The binder covers a mostly helical surface near the N-terminus of the regulatory protein RecX from Methylococcales. Leucines, alanines and a tryptophan give this surface a nonpolar patch, accompanied by arginines and acidic residues.

The target sequence is: MDPTDDKIRAECLRLLAGREHSRKELTQKLATHGFAKESIEAVLDQLAEENWQSDARYAESYARSRILKGYGPVFITYELRQNGIDPAHLPSFDLEALAKSVAGGWLALLRQVYRKKYSDSLIPNRNEWAKRNRFLQQRGFTNAMITDLFAFVRHAETGSGSFPGE

The starting design, an 87-residue minibinder, is: MRLSEMPPEKAEELRRLALEGVKELKKIVKYEKNPERKLEILNYYERKIRTTGYLESLVQAFLGAGRIITIPNPKYEEIAKEIKKLL

Structure prediction before any mutation:
């Protein structure tokens, strides 16, 4: 390995000592140091082969962090793709299983996010409903999940204390 | 520069000091964030120091090891000064 490759490798190991990084993230950071693109790619290939760097480990670490912060699958998938990672091409990556292990599943997480933001406050009009819908969409939950949540919320707000014969 | 191009006793002392420095870093790595990953990186640098025939690679590995440790290590810093005097 030539001396230039040693410098690139040392910088990558310093960054990886702090946390997981995607290949795209390392490429961008190393480009600011003036290293030749071909040398960067050669070193990153070696680091991936030697398992110092892994897009799969990055994806899991990133997704876990975002789930804990209240983000849904649409947001997480979009962000991974912006980092050059297609989750469909990561055979060991299972976002549904991760959401279940971290937060009890997507619906449980969505309920936690909603309650944290709005508590039990009622939805008095269509404008407030639209505002809450936009917030949950921005958090990356699917329309189907949000619809299920609001069906539950609307039922509770109507005071449908169903007694026998009602 | 190749280490074989310098007096053998000087090259041997540089390698000995660099290895001692990494050993001192290993004593405290368990208190670092991500200690298992950092120990793997220190082991990589130790192997590089043991095996390289190039002065620049030896010094870069020694310094690289120090850069991943955030806890102050006076013994490592003393060794760094000794290495600098020999250069």
């Amino acid at each position: 390995m030539d001396p230039t490759d040693d410098k690139i490798r040392a910088e990558c190991l310093r960054l990886l000592a702090g946390r997981e990084h995607s290949r795209k993230e390392l490429t961008q950071k190393l480009a600011t140091h003036g290293f030749a693109k071909e040398s960067i790619e050669a070193v990153l290939d070696q680091l991936a082969e030697e398992n110092w760097q892994s897009d799969a480990r990055y994806a899991e670490s990133y997704a876990r962090s975002r789930i804990l912060k209240g983000y849904g699958p649409v947001f997480i998938t979009y962000e991974l793709r912006q980092n050059g990672i297609d989750p469909a091409h990561l055979p060991s990556f299972d976002l549904e299983a991760l959401a279940k292990s971290v937060a009890g599943g997507w619906l449980a997480l969505l309920r936690q996010v909603y309650r944290k933001k709005y508590s039990d406050s009622l939805i008095p009009n269509r404008n407030e409903w639209a505002k809450r819908n936009r917030f949950l969409q921005q958090r990356g939950f699917t329309n189907a999940m949000i619809t299920d949540l609001f069906a539950f919320v609307r039922h509770a707000e109507t005071g449908s204390g169903s007694f026998p014969g009602e | 520069m190749r280490l074989s191009e310098m007096p053998p006793e000087k090259a041997e002392e540089l390698r000995r000091l660099a290895l001692e420095g990494v050993k001192e870093l290993k004593k405290i790595v368990k208190y670092e964030k991500n200690p298992e990953r950092k120990l793997e990186i220190l082991n990589y640098y130790e192997r590089k120091i043991r095996t390289t025939g190039y002065l620049e690679s030896l010094v870069q590995a020694f310094l690289g090891a120090g850069r991943i440790i955030t806890i102050p290590n006076p013994k490592y810093e003393e060794i760094a000064k000794e290495i600098k005097k020999l250069l």

From the binder's second helix, Ile41 and Tyr44 lie against target Leu13 and Trp52, while Lys48 forms a salt bridge with target Asp6. The third helix sets Ile68 against target Arg14 and Ala17, and a binder loop supplies Asn34, which hydrogen-bonds to the backbone of target Ala17 and Gly18.

All structures and binding outcomes here come from a predictive model, with nothing measured experimentally. Each mutant is made from, and compared with, the best design so far, called the current lead.

## Mutant 1: I41M

I41M is predicted to impair binding. Binder Ile41 touches target Leu13, Ala17 and Trp52, and methionine keeps these partners while adding Leu16. The contacts alone do not explain the loss, although a flexible methionine may cost more to hold in place than a branched isoleucine.

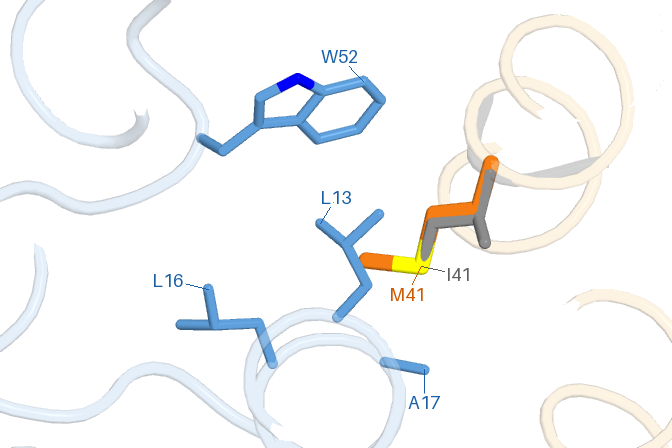
I41M, with the old side chain in gray, the new in orange, and target Leu13, Leu16, Ala17 and Trp52 in blue. In every panel, a dashed line is a polar contact in that particular model; some don't hold up in repeat predictions, and the text doesn't count them.

## Mutant 2: I41Y

The calculation strongly disfavors I41Y. Where isoleucine fitted against the nonpolar patch, tyrosine leaves the model unable to place the binder reliably. Its large, hydroxyl-bearing ring probably does not fit, and Ile41 stays.

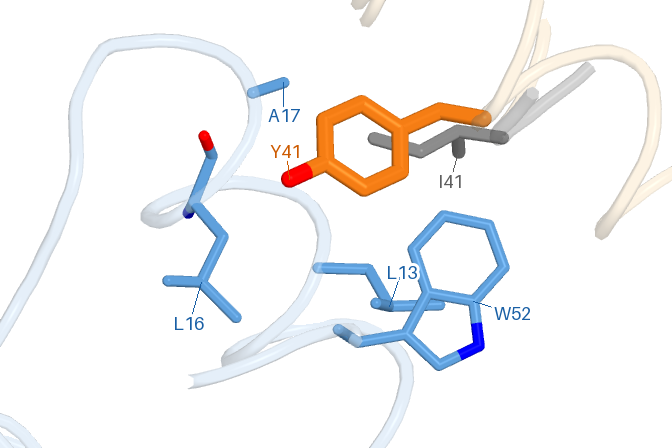
I41Y beside target Leu13, Leu16, Ala17 and Trp52.

## Mutant 3: E32Q

By the model, E32Q is more likely to bind, and it becomes the current lead. Neither side chain at this binder loop position holds a contact with the target. Binder Arg37 even loses its salt bridge to target Glu20 and its hydrogen bond to the Leu16 backbone, so the contacts leave the gain unexplained.

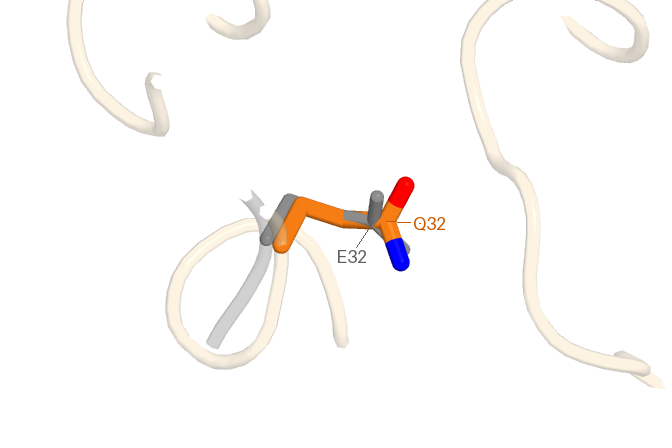
E32Q, with no target residue near enough to draw.

## Mutant 4: L14I

L14I leaves predicted binding about the same and is not kept. This position in the binder's first helix makes no lasting target contact with either isomer.

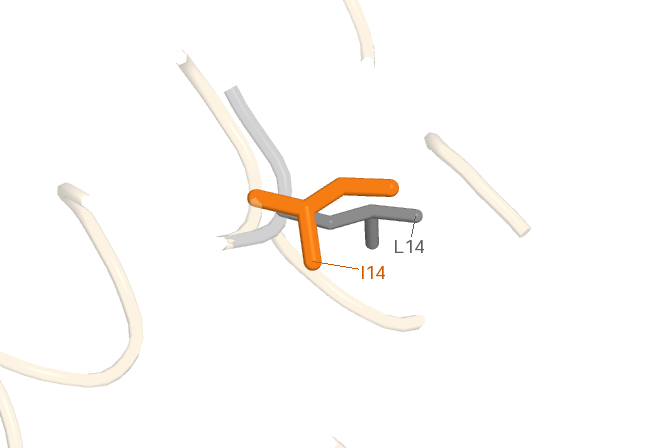
L14I, with no target residue within drawing range.

## Mutant 5: R67K

R67K is favored by the calculation and joins E32Q in the current lead. In the binder's third helix, Arg67 grazes target Ala10 and Arg14, whereas lysine brushes only Arg14. Binder Gln60 also gains packing against target Asp6. A smaller cation may sit more comfortably near the target arginine, but such faint contacts are thin evidence.

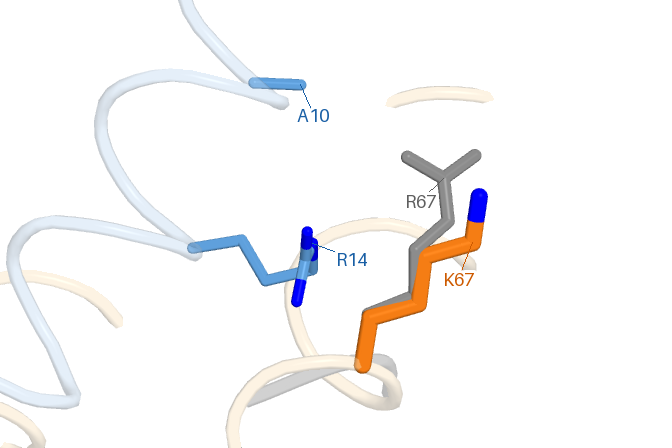
R67K near target Ala10 and Arg14.

## Mutant 6: Q60N

The calculation is essentially indifferent to Q60N, so the current lead stands. Binder Gln60, in the third helix, touches target Asp6 and Lys7 and hydrogen-bonds to the Asp6 backbone. The shorter asparagine retains only the packing on Asp6, and binder Arg37 stops packing against target Trp52. The glutamine's hydrogen bond appears dispensable.

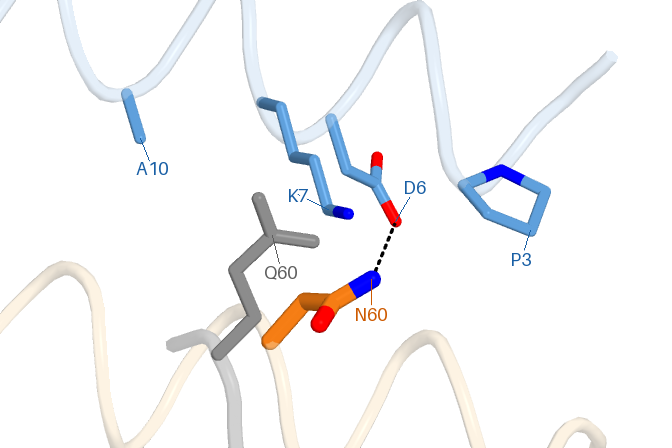
Q60N with target Pro3, Asp6, Lys7 and Ala10.

## Mutant 7: I68S

With I68S, the design is far less likely to bind, by the model. Binder Ile68 rests on target Arg14 and Ala17, but the mutant has no dependable binding arrangement. Small, polar serine presumably cannot cover the alanine methyl group and the arginine's hydrocarbon stem.

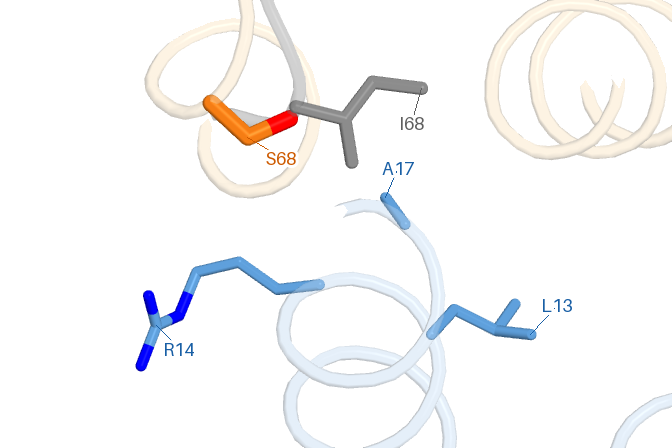
I68S laid onto the earlier design's pose, beside target Leu13, Arg14 and Ala17.

## Mutant 8: Q60N/G64D

Q60N/G64D is predicted to improve binding, and both changes enter the current lead. In the binder's third helix, Asp64 meets target Ala10, where glycine had no stable contact. Binder Asn60 lets go of the target, and binder Ser57 loses its hydrogen bond to target Asp6. Because Q60N alone is neutral, the gain points to G64D, at least alongside Asn60. Replacing glycine may both fill a gap and steady the helix.

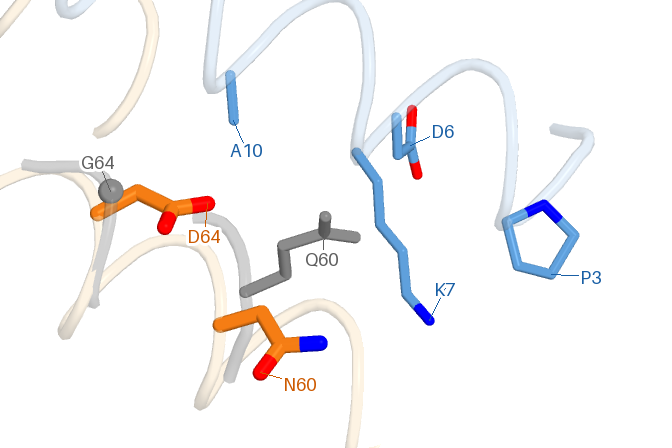
Q60N/G64D with target Pro3, Asp6, Lys7 and Ala10.

## Mutant 9: Y45V

Y45V is heavily disfavored by the calculation. Tyr45, in the binder's second helix, only skims target Ala10 and Leu13, yet with valine the binder shifts and this position meets target Trp52. Binder Asn34 loses its hydrogen bonds to the target backbone, while binder Arg37 trades its bond to target Trp52 for contacts with Leu16, Ala17 and Gly18. The tyrosine may help set the binder's orientation.

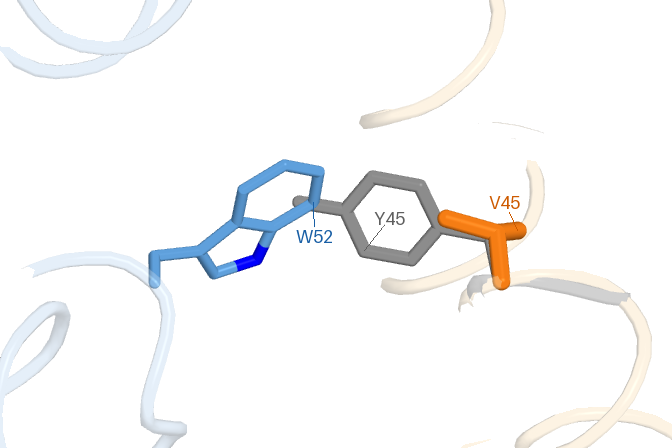
Y45V near target Trp52, with the old binder laid onto the new pose.

## Mutant 10: R37W

R37W is predicted to impair binding severely. Arg37, in the binder's second helix, lies against target Trp52 and hydrogen-bonds to its backbone, despite the like charge of target Arg57 nearby. Tryptophan keeps the packing but bonds to the target's Leu16 backbone instead. That exchange hardly explains so large a loss, though the rigid ring may fit poorly.

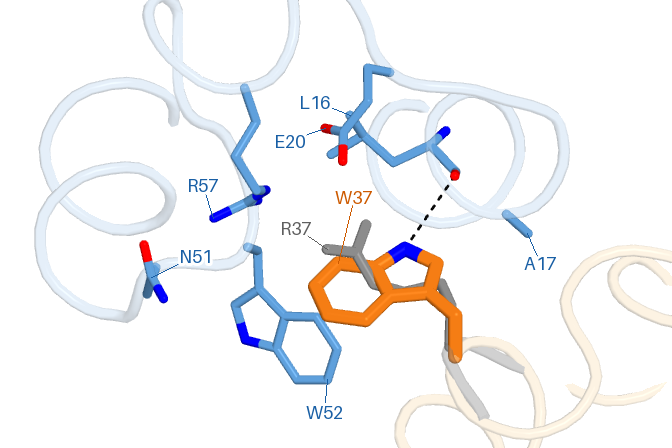
R37W among target Leu16, Glu20, Trp52 and Arg57.

## Mutant 11: R37K/I68M

The model finds R37K/I68M less likely to bind. Binder Lys37 remains near the positive target Arg57 but lacks arginine's contacts with Trp52. Binder Met68 keeps target Arg14 and loses Ala17, and binder Asp64 leaves target Ala10. Both changes look conservative, and their effects cannot be separated here.

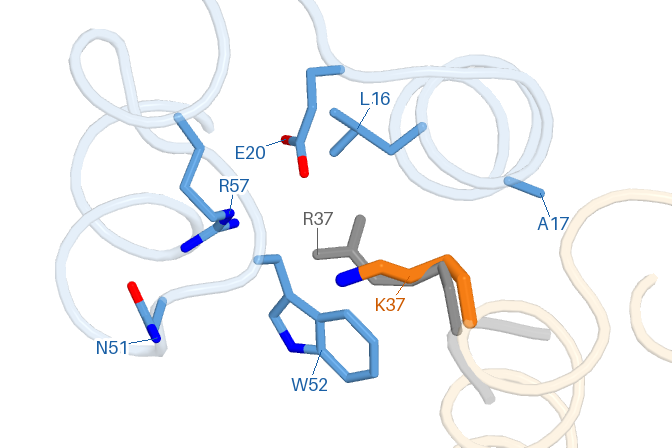
R37K among target Leu16, Glu20, Trp52 and Arg57.

## Mutant 12: K38A/I68F

The calculation sharply disfavors K38A/I68F. Binder Lys38, in the second helix, and Ile68 both touch target Ala17, and neither replacement does, though Phe68 still reaches target Arg14. The binder moves, breaking the hydrogen bonds of its Asn34. Uncovering Ala17 is a plausible cause, but either change could be responsible.

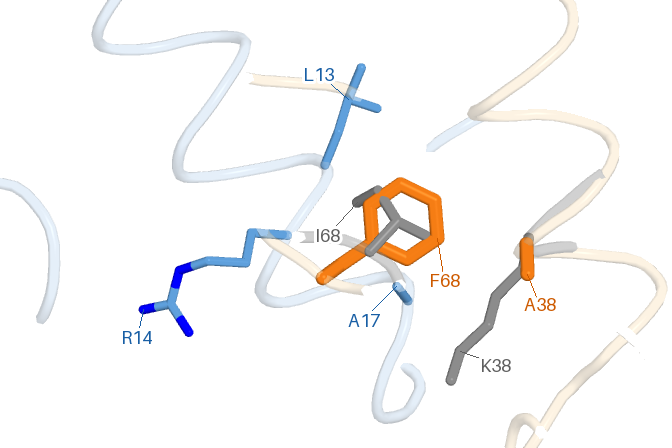
K38A/I68F beside target Leu13, Arg14 and Ala17.

## Mutant 13: D64W

By the model, D64W is about as likely to bind as the current lead, which keeps Asp64. Tryptophan retains the contact with target Ala10 and extends to Asp6 and Lys7. This suggests that having a side chain here matters more than its charge or size.

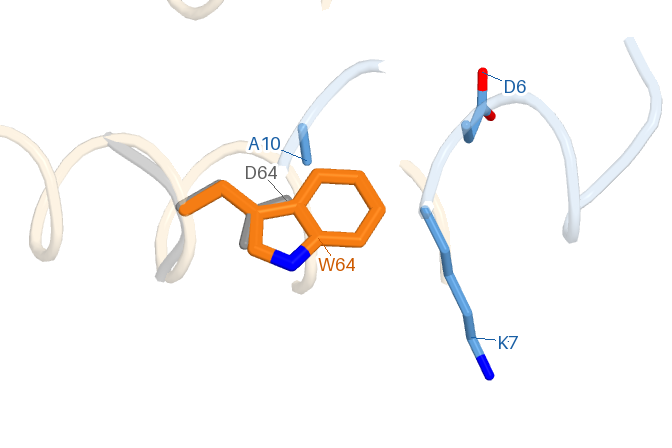
D64W with target Asp6, Lys7 and Ala10.

## Mutant 14: E40P

E40P has little effect on predicted binding and is not adopted. Proline often disrupts helices, yet here in the binder's second helix it touches target Trp52 as glutamate does. Binder Arg37 switches from target Trp52 to Leu16 and Arg19, and binder Asn34 loses its bond to target Ala17. These gains and losses may cancel.

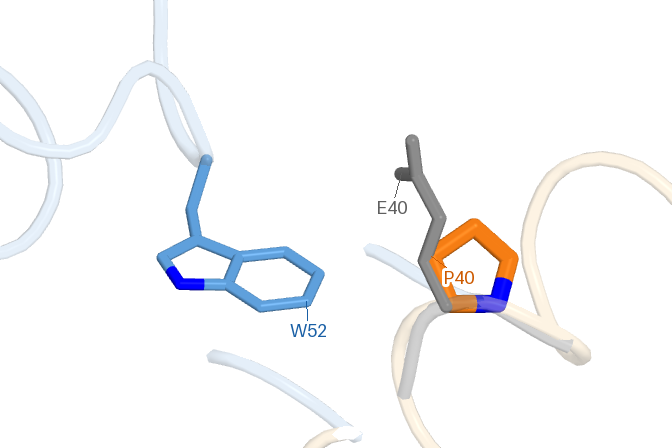
E40P next to target Trp52.

## Mutant 15: I68T

I68T is predicted to impair binding greatly. Threonine is branched like isoleucine but smaller and polar, and it keeps target Arg14 while losing Ala17. Among other rearrangements, binder Lys48 and Asp64 release target Asp6 and Ala10, respectively, and new contacts with target Pro3 do not compensate. No replacement tried at position 68 shows the Ala17 contact, which suggests that it matters.

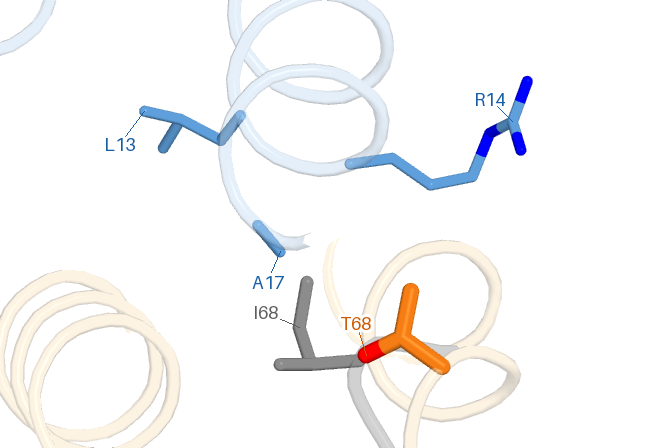
I68T beside target Leu13, Arg14 and Ala17.

## Mutant 16: E40Y

E40Y is disfavored by the calculation. Tyrosine touches target Trp52 as glutamate does, but binder Arg37 no longer packs there. Proline at position 40 also costs that packing, so the difference may be that Arg37 finds no new partners this time.

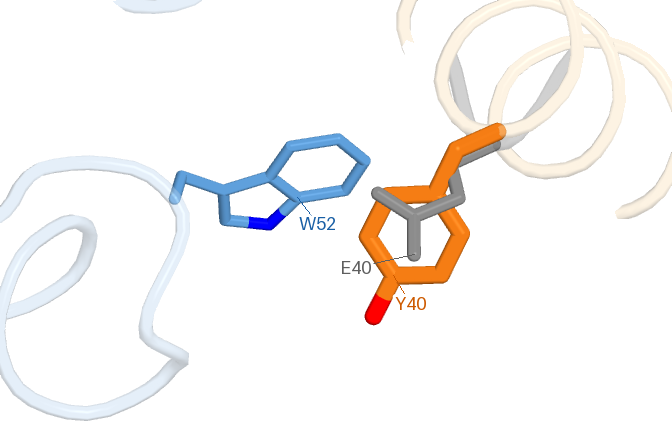
E40Y next to target Trp52.

## Mutant 17: R37D/K48H

R37D/K48H is much less likely to bind, by the model, which finds no convincing placement for it. Aspartate is probably too short to reproduce binder Arg37's contacts with target Trp52, and mostly neutral histidine would weaken the salt bridge from binder position 48 to target Asp6. Neither change is tested alone.

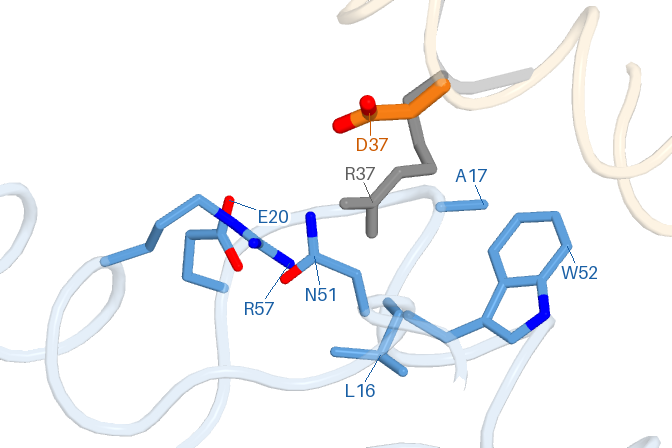
R37D laid onto the earlier design's pose, among target Glu20, Trp52 and Arg57.

## What the target asks of a binder

The best design is mutant 8, which carries E32Q/Q60N/G64D/R67K and is far more likely to bind than the starting design, by the model.

Its sequence is: MRLSEMPPEKAEELRRLALEGVKELKKIVKYQKNPERKLEILNYYERKIRTTGYLESLVNAFLDAGKIITIPNPKYEEIAKEIKKLL

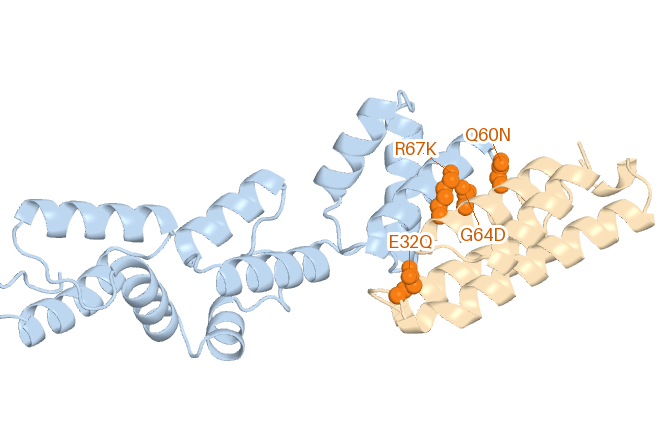
The final complex, with the target in pale blue, the binder in pale orange and side chains that differ from the start as orange spheres.

The confidently predicted interface centers on target Leu13, Ala17 and Trp52. The predictions favor nonpolar, branched isoleucine at binder positions 41 and 68, arginine at 37 against target Trp52, and tyrosine at 45. Binder Asn34 bonds to the target backbone, and binder Tyr44 bonds to target Arg9 while covering the patch, although neither is varied. Binder Lys38, Glu40 and Lys48 meet target Ala17, Trp52 and Asp6, respectively. At the margins, the calculation prefers binder Gln32, Lys67 and a side chain at 64 that reaches target Ala10.

The predictions argue against longer or aromatic side chains at binder position 41, small polar ones at 68, tryptophan at 37, tyrosine at 40 and valine at 45. Overall, they favor a close fit around target Ala17 and Trp52 over extra bulk or additional contacts.